# An antibody Fv against a helix-turn-helix regulator

Our target was a helix-turn-helix transcriptional regulator from Nisaea, possibly one domain of it: MTSGEFKKLRKFLKLSQKEMAEALGLKRRMIQYYEKGERDGESLDIPKAVELACYALAAGVREYTFVAPKSPPKRAEISAL

Our starting Fv, numbered sequentially along each chain: VH: EVQLQQSGPGLVKPSQTLSLTCAISGDSISSSVASWNWIRQSPSRGLEWLGRTRYRSRWRNDYAVSVKSRITINPDTSKNQFSLQLNSVTPEDTAVYYCARIHIPLDLLSDEEIKVVWGQGTMVTVSS VL: QAVVTQPASVSGSPGQSITISCTGTSSDDENPNFVSWYQQHPGKAPKLIIYEDDERPSGISYRFSGSKSGNTASLTISGLQAEDEANYYCSSYVNGLSFGGGTKVTVL

Here is the predicted structure of the unmutated complex.
């Protein structure tokens, strides 16, 4: 997930940076760094855990509500973890 | 404990090259989390960041615009040290020069703090 | 040229609180500009006391606190002590590390 993709998702959801931080359980300044893609001129990446949390937001999930599916995901789908 | 020890001449003539060295103990210059900085201080200019070198998959350098045409910062991995070279100096380059290790955490989930370690400082006078 | 502006001096009596301003630190969603504060005693290197507007590194007294509102960052020293007499610099990263002109704190 790129910094540009992170920002596009937030705007698509119509969330402020503060609201995005609350939705992800992160500090607002972390959202600002992820969207900028750097901290004090040092390049930084969006962690996989944050990327997967963003997918959950896109799917309309705001808190833990998981109901186990009838079967586990296929092995090819695990690569998205 | 990380420590920085500076060395180099305290007097340089105008038009010559200022050359300083910063030796590192307690860390590797190739650290993926550290940057190696030069900062100077004078009564007329105050604190002024000059530039940095760091290892991020390759050696990367950033220089302040004010000195970009005259500055070089080089790592020396075999001696675990880094240098400052400032070409064509004038009396306006008279200052105390500091090297500094700056650690800016990039894993924001880790909640690590920013850390700064300074060398002892070197007074450099540019005079004929 | 300084990107940020500080007063030249601030004074207070022992036990009082003082505040040092750092103006020109505006931050928005596109260009976040976080402020750090350094303390420098005469003849010594600067020491980081606050980063990211309000974060205190390990070993720094909780008498030092930072805040930011709009275009102005502030350093507050509560319970002022003689050893707090020093120069204080704000800084931010704007195409490189930028420092304010410094504020001399005098303890009366």
């Amino acid at each position: 997930m790129t910094s540009g993709e992170f920002k596009k998702l937030r705007k698509f959801l119509k969330l402020s940076q503060k609201e995005m931080a609350e939705a992800l359980g992160l500090k607002r300044r972390m959202i600002q760094y992820y969207e900028k893609g750097e901290r004090d001129g040092e390049s930084l990446d969006i962690p996989k855990a944050v990327e997967l949390a963003c997918y959950a937001l896109a799917a309309g999930v705001r808190e833990y509500t998981f109901v186990a599916p009838k079967s586990p995901p296929k092995r090819a789908e695990i690569s998205a973890l | 404990e990380v420590q920085l020890q500076q060395s180099g001449p305290g007097l340089v003539k105008p038009s010559q090259t200022l050359s300083l060295t910063c030796a590192i103990s307690g860390d590797s210059i190739s650290s993926s989390v550290a940057s190696w900085n030069w900062i100077r201080q004078s009564p007329s200019r105050g604190l002024e960041w000059l530039g940095r070198t760091r290892y991020r998959s390759r050696w990367r350098n950033d220089y302040a615009v004010s000195v970009k045409s005259r500055i070089t910062i080089n790592p020396d991995t075999s001696k675990n040290q880094f240098s400052l070279q400032l070409n064509s100096v004038t009396p306006e380059d008279t200052a105390v020069y500091y090297c500094a290790r700056i650690h800016i955490p990039l894993d924001l989930l880790s909640d690590e703090e920013i850390k700064v370690v300074w060398g002892q400082g070197t007074m450099v006078t540019v005079s004929s | 040229q300084a990107v940020v502006t500080q007063p030249a001096s601030v004074s207070g009596s022992p036990g009082q609180s003082i505040t040092i301003s750092c103006t020109g630190t505006s931050s928005d969603d596109e260009n976040p500009n976080f402020v750090s504060w350094y303390q420098q005693h005469p003849g010594k290197a600067p020491k980081l006391i606050i980063y990211e507007d309000d974060e205190r590194p390990s070993g720094i007294s909780y008498r030092f606190s930072g805040s930011k509102s709009g275009n102005t960052a502030s350093l507050t020293i509560s319970g002022l002590q003689a050893e707090d007499e020093a120069n204080y610099y704000c800084s931010s990263y704007v195409n490189g590390l930028s420092f304010g002109g410094g504020t001399k704190v005098t303890v009366l």

Every structure and binding outcome here came from computation, and none from measurement.

## Step 1: light-chain Asp29→Asn/Glu30→Ala

Grafting Asp29→Asn/Glu30→Ala onto the light chain loosened the predicted grip. In CDR-L1, Asp29 had formed a salt bridge with the target's Arg28, and Glu30 with its Lys7. The neutral replacements gave these up, although Ala30 took over a backbone hydrogen bond to the target's Gln17. Lost charge pairing was the likely cost, and the starting design remained the baseline.

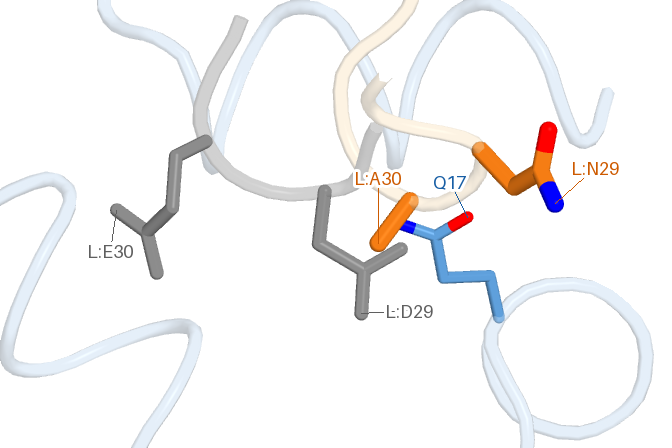
Light-chain Asp29→Asn/Glu30→Ala near target Gln17, the old binder laid onto the new pose, with old side chains gray, new ones orange and target residues blue. Each close-up shows one of several predicted models, with close polar atoms joined by dashes; the description keeps to bonds found in a majority of the models.

## Step 2: heavy-chain Leu106→Asn

According to the prediction, heavy-chain Leu106→Asn made the binder far worse at holding the target. This CDR-H3 leucine had rested against the target's Glu42 and Leu44, whereas asparagine found no lasting contact. The spot seemed to need a nonpolar side chain, and leucine stayed.

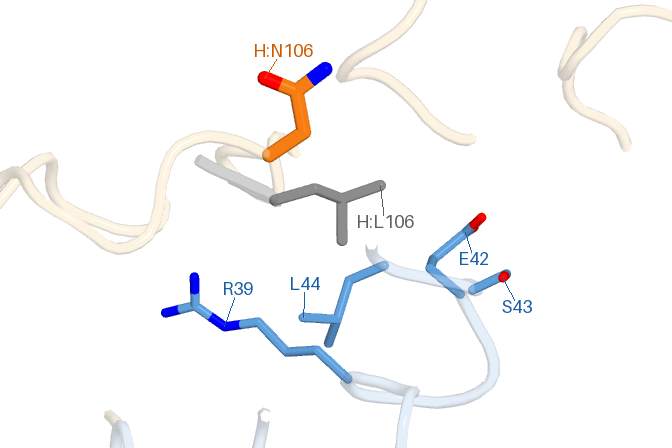
Heavy-chain Leu106→Asn with target Arg39, Glu42, Ser43 and Leu44.

## Step 3: heavy-chain Asp111→Gln/light-chain Tyr93→Trp

Under heavy-chain Asp111→Gln/light-chain Tyr93→Trp, the modelled interface became stronger. The glutamine gave up aspartate's salt bridge to the target's Lys27, while in CDR-L3 the tryptophan lay against the target's Asp40 and Gly41, as tyrosine had. A broader ring may have covered that loop better, but we cannot divide the credit. Both replacements entered the baseline.

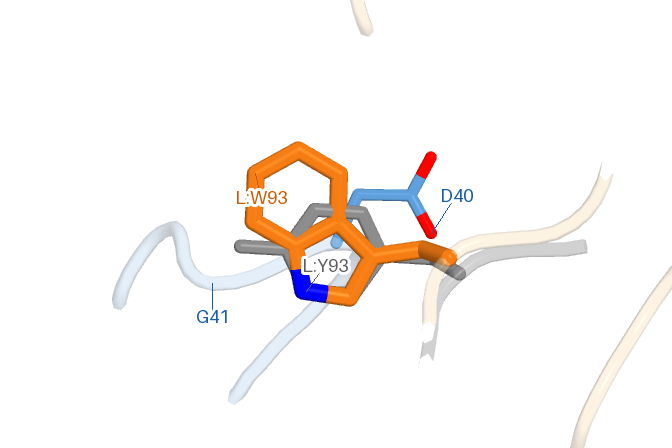
Light-chain Tyr93→Trp with target Asp40 and Gly41.

## Step 4: heavy-chain Arg52→His

With heavy-chain Arg52→His, the binder was expected to bind less strongly. From CDR-H2, arginine had hydrogen-bonded to the backbone of the target's Asp40 and paired with its Glu42. Histidine, shorter and mostly uncharged, did neither, which probably explains the loss. Arginine stayed.

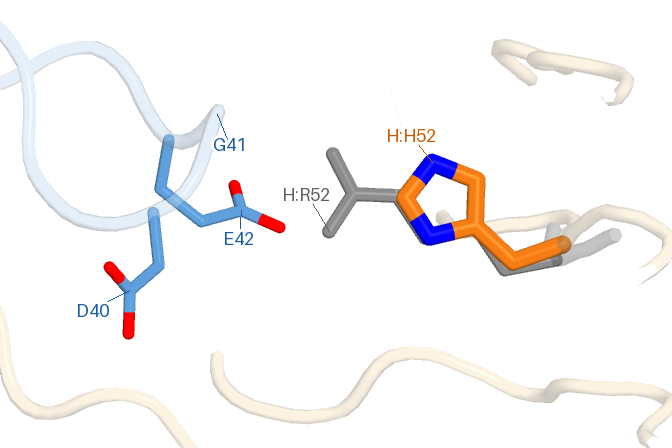
Heavy-chain Arg52→His with target Asp40, Gly41 and Glu42.

## Step 5: light-chain Phe34→Gly

Carrying light-chain Phe34→Gly, the binder formed a stronger predicted interaction than the baseline. Phenylalanine had leaned on the target's Arg29 and Tyr33, which glycine only grazed. But look at its CDR-L1 neighbours: light-chain Pro32 now met the target's Tyr33, and light-chain Asn33 hydrogen-bonded to the backbone of the target's Asp40. Removing the ring perhaps let the loop settle differently. Glycine joined the baseline.

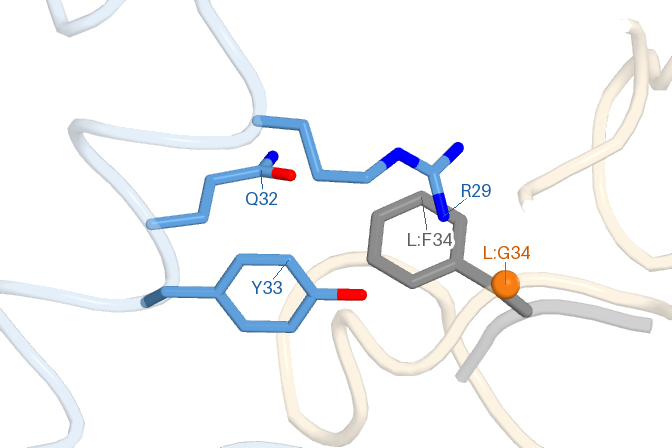
Light-chain Phe34→Gly with target Arg29, Gln32 and Tyr33.

## Step 6: heavy-chain Glu112→Arg

For heavy-chain Glu112→Arg, the model returned essentially unaltered binding. The CDR-H3 glutamate had no stable partner. Arginine made a backbone hydrogen bond to the target's Arg39 and touched its Lys27, bringing like charges together. Gains and costs may have cancelled, and the baseline stood.

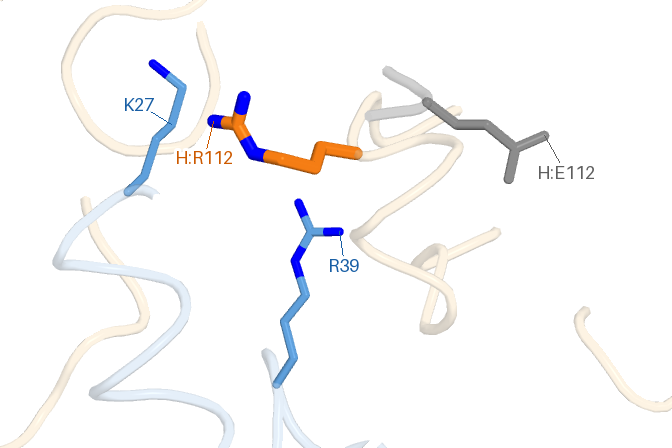
Heavy-chain Glu112→Arg with target Lys27 and Arg39.

## Step 7: heavy-chain Ser35→Gly/Leu109→Arg

Grafting Ser35→Gly/Leu109→Arg onto the heavy chain greatly loosened the predicted grip. Ser35, in CDR-H1, had only brushed the target's Glu42, but Leu109, in CDR-H3, had nestled against its Pro47 and Val50. Neither replacement held a contact. A charge facing that nonpolar patch was the likelier culprit, though it was not tested alone. Neither change was kept.

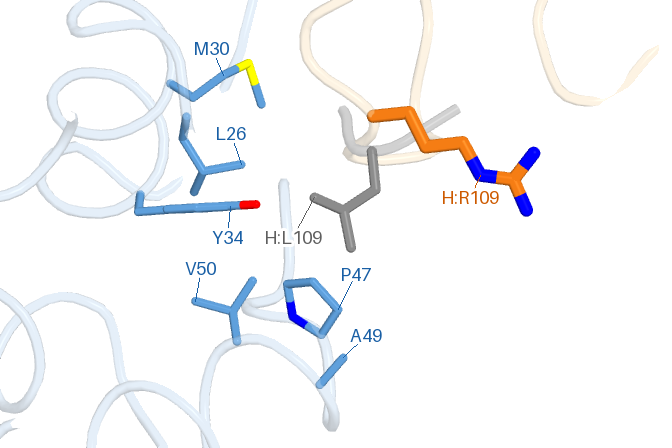
Heavy-chain Leu109→Arg with target Leu26, Met30, Tyr34, Pro47, Ala49 and Val50.

## Step 8: heavy-chain Pro105→Gly/Leu109→Arg

According to the prediction, heavy-chain Pro105→Gly/Leu109→Arg made the binder much worse at holding on. Glycine preserved proline's backbone hydrogen bond to the target's Arg39, while arginine again abandoned the target's Pro47 and Val50. Seeing this with a different companion strengthened the case against arginine, although glycine could also have loosened CDR-H3. The baseline stood.

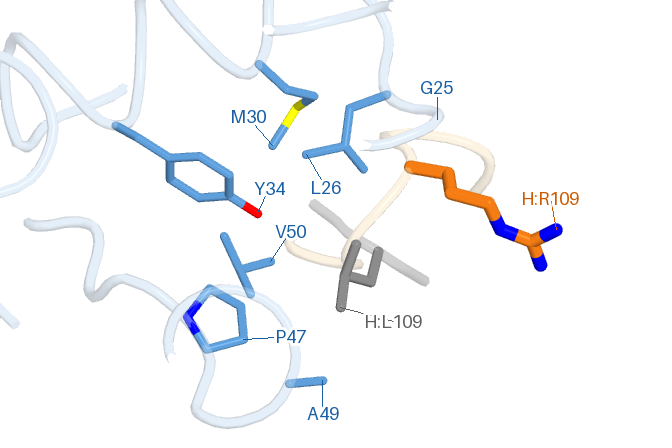
Heavy-chain Leu109→Arg with target Gly25, Leu26, Met30, Tyr34, Pro47, Ala49 and Val50.

## Step 9: light-chain Glu52→Asp

Under light-chain Glu52→Asp, the computed interface became stronger. The shorter CDR-L2 acid still lay against the target's Arg29 and Tyr33, hydrogen-bonded to that tyrosine and paired with the target's Arg39, but lost the salt bridge to Arg29. Elsewhere, light-chain Asp29 and Glu30 gained salt bridges to the target's Lys36 and Lys7, and heavy-chain Ile114 returned to its Arg39. The benefit may thus have come from how the whole Fv sat. Aspartate entered the baseline.

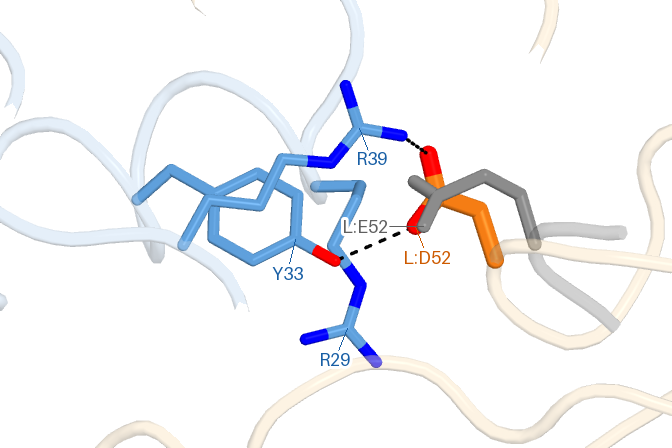
Light-chain Glu52→Asp with target Arg29, Tyr33 and Arg39.

## Step 10: light-chain Trp93→Phe

With light-chain Trp93→Phe, the binder was expected to bind about as strongly. Both rings covered the target's Asp40 and Gly41, so tryptophan's extra size appeared unnecessary, which cautions against crediting it for step 3. Tryptophan stayed.

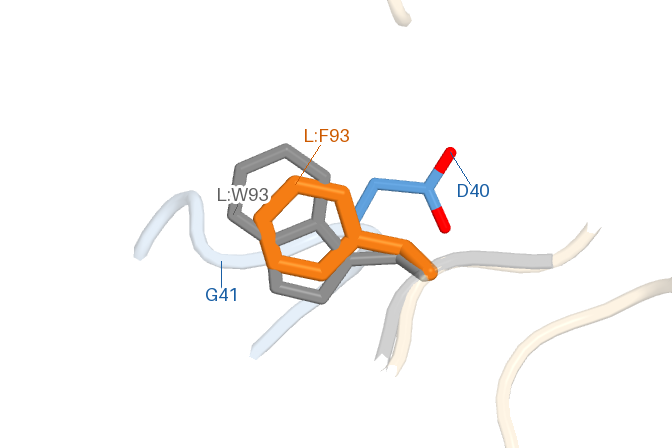
Light-chain Trp93→Phe with target Asp40 and Gly41.

## Step 11: heavy-chain Leu108→Tyr/light-chain Trp93→Thr

Carrying heavy-chain Leu108→Tyr/light-chain Trp93→Thr, the binder formed a far weaker predicted interaction. The leucine had sat among the target's Met30, Tyr33, Tyr34 and Arg39. Tyrosine, perhaps too bulky there, moved to the target's Leu26, Pro47 and Val50, and heavy-chain Leu109 lost hold of that proline. Threonine traded ring packing for a hydrogen bond to the target's Asp40. Either could have hurt, and neither was kept.

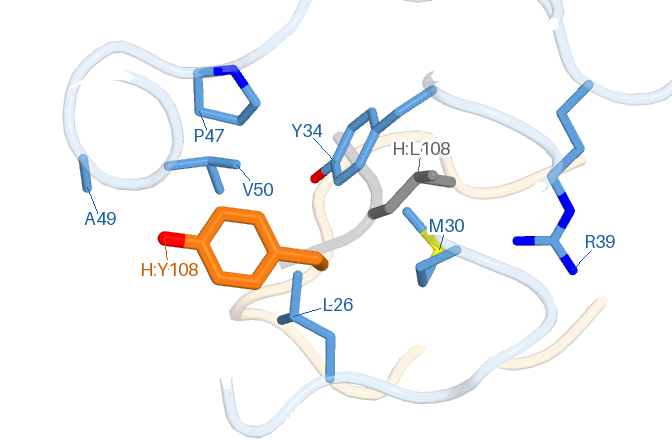
Heavy-chain Leu108→Tyr with target Leu26, Met30, Tyr34, Arg39, Pro47, Ala49 and Val50.

## Step 12: heavy-chain Ile114→Ala/light-chain Glu55→Lys

For heavy-chain Ile114→Ala/light-chain Glu55→Lys, the model returned severely impaired binding. The CDR-H3 isoleucine had pressed on the target's Arg39, and the CDR-L2 glutamate had paired with its Lys27. Both contacts vanished. Lost packing and a reversed charge near a basic surface were both plausible causes, and the baseline stood.

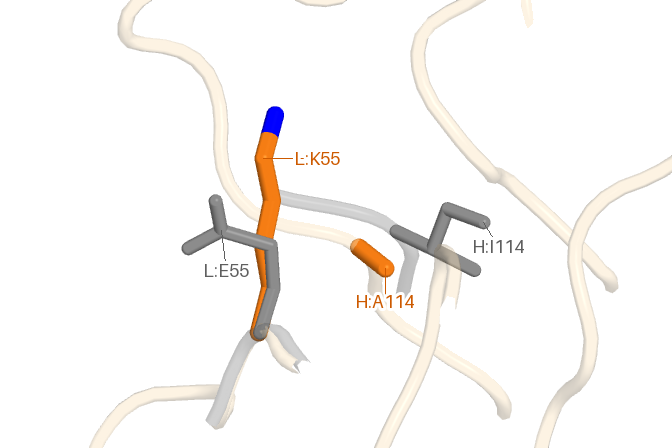
Heavy-chain Ile114→Ala/light-chain Glu55→Lys, the old binder laid onto the new pose, with no target residue close enough to draw.

## Step 13: light-chain Asn33→Glu

Grafting Asn33→Glu onto the light chain loosened the predicted grip. Glutamate retained the hydrogen bond to the backbone of the target's Asp40 and added a salt bridge to its Lys36. However, it also approached the target's acidic Glu38 and Asp40, and light-chain Gly34 lost a backbone hydrogen bond to the target's Tyr33. Repulsion probably outweighed the new pairing, and asparagine stayed.

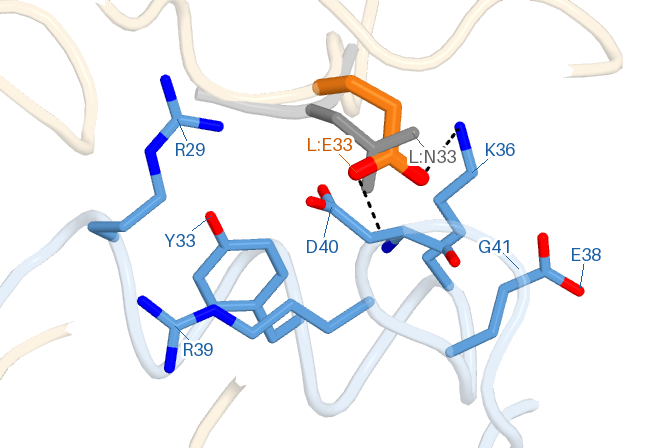
Light-chain Asn33→Glu with target Arg29, Tyr33, Lys36, Glu38, Arg39, Asp40 and Gly41.

## Step 14: light-chain Tyr51→Phe

According to the prediction, light-chain Tyr51→Phe left the binder hardly better or worse at holding the target. Either ring at this framework position merely skimmed the target's Arg39, so the hydroxyl seemed to contribute little. Tyrosine stayed.

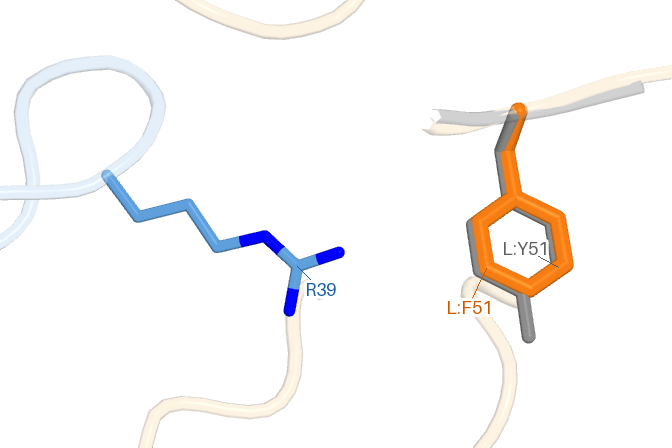
Light-chain Tyr51→Phe with target Arg39.

## Step 15: heavy-chain Arg56→Lys

Under heavy-chain Arg56→Lys, the modelled interface became neither appreciably stronger nor weaker. Lysine lost this CDR-H2 position's salt bridge to the target's Glu42, but heavy-chain Arg52 regained its own, possibly compensating. The baseline stood.

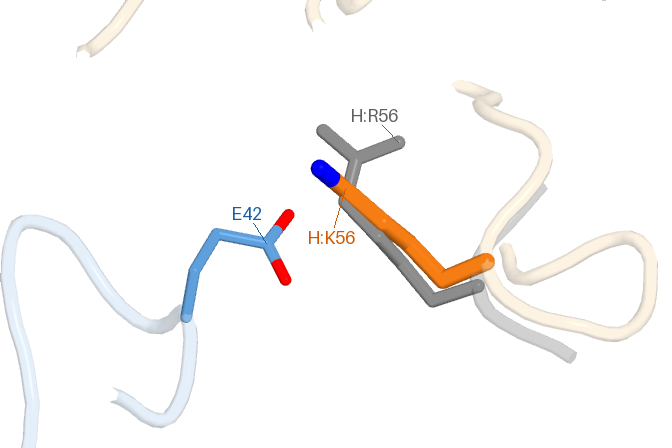
Heavy-chain Arg56→Lys with target Glu42.

## Step 16: heavy-chain Leu106→Lys/light-chain Tyr51→Glu

With heavy-chain Leu106→Lys/light-chain Tyr51→Glu, the binder was expected to bind far less strongly. Glutamate gained a salt bridge to the target's Arg39, but heavy-chain Pro105 lost its backbone hydrogen bond to that residue. Lysine gave up leucine's packing on the target's Glu42 and Leu44. This echoed step 2, suggesting that the leucine mattered, though the glutamate may have shared the blame. Neither was kept.

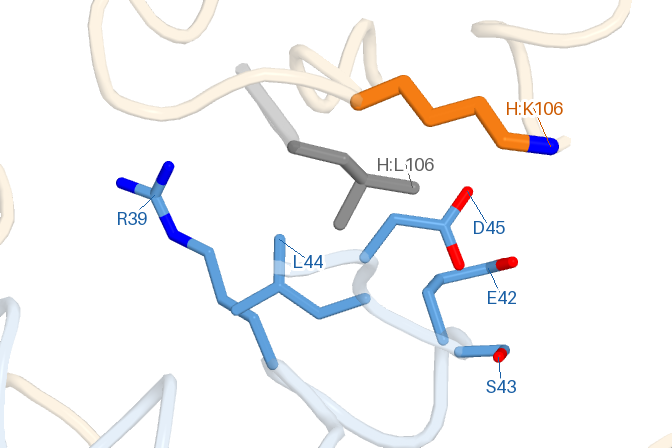
Heavy-chain Leu106→Lys with target Arg39, Glu42, Ser43, Leu44 and Asp45.

## Step 17: light-chain Pro32→His

Carrying light-chain Pro32→His, the binder formed a weaker predicted interaction. Histidine exchanged proline's backbone hydrogen bond to the target's Arg29 for a hydrogen bond to its Gln32 and packing against Gln32 and Tyr33. Meanwhile, light-chain Asp29 and Glu30 let go of the target's Lys36 and Lys7, though other contacts formed. Proline may have been holding CDR-L1 in a useful shape, and it stayed.

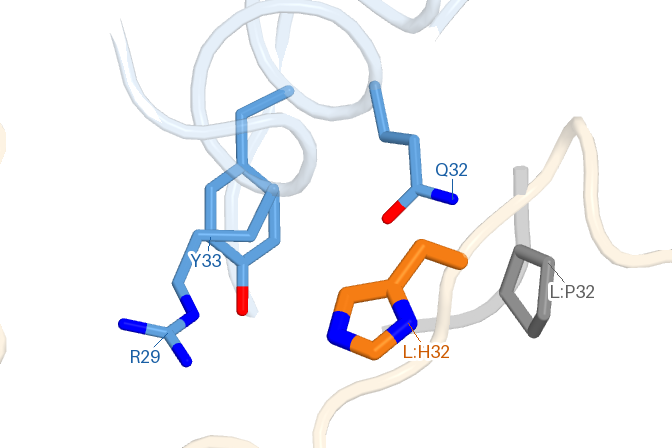
Light-chain Pro32→His with target Arg29, Gln32 and Tyr33.

## What this target wants from a binder

The best design came from step 9 and carried heavy-chain Asp111→Gln and light-chain Phe34→Gly/Glu52→Asp/Tyr93→Trp. Its interface was confidently modelled, and its predicted binding was far better than at the start.

Its sequence was: VH: EVQLQQSGPGLVKPSQTLSLTCAISGDSISSSVASWNWIRQSPSRGLEWLGRTRYRSRWRNDYAVSVKSRITINPDTSKNQFSLQLNSVTPEDTAVYYCARIHIPLDLLSQEEIKVVWGQGTMVTVSS VL: QAVVTQPASVSGSPGQSITISCTGTSSDDENPNGVSWYQQHPGKAPKLIIYDDDERPSGISYRFSGSKSGNTASLTISGLQAEDEANYYCSSWVNGLSFGGGTKVTVL

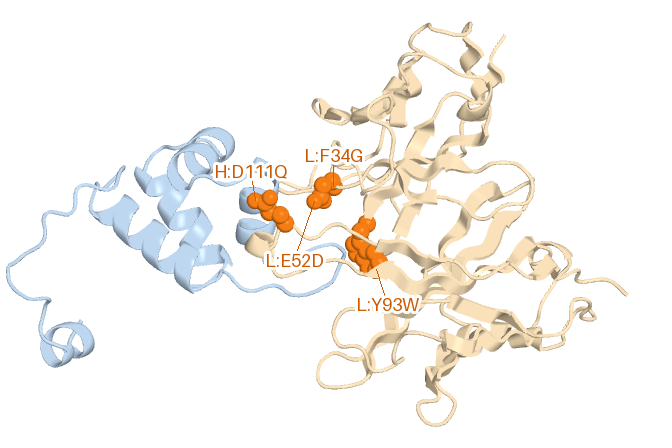
The final complex, with the target pale blue, the binder pale orange and side chains that differ from the start as orange spheres.

So what did the predictions favor? On the heavy chain, they favored a nonpolar CDR-H3: Leu106 against the target's Glu42 and Leu44, Leu108 among its Met30, Tyr33, Tyr34 and Arg39, Leu109 on its Pro47 and Val50, and Ile114 on its Arg39. Only Leu106 was tested alone. They also favored basic CDR-H2 side chains facing the target's Asp40 and Glu42, with arginine preferred at heavy-chain 52 and lysine tolerated at 56.

On the light chain, they favored acids at 29, 30 and 55 facing the target's lysines, and a short acid at 52 beside its Tyr33 and Arg39. Light-chain 32, 33 and 34 did best as proline, neutral asparagine and glycine, and light-chain 93 accepted either tryptophan or phenylalanine over the target's Asp40 and Gly41.

The changes to avoid, by these predictions, were polar, charged or bulkier replacements for the CDR-H3 leucines, removal of the light-chain acids facing lysines, and an added acid beside the target's Glu38 and Asp40. A new salt bridge did not by itself make a better predicted binder.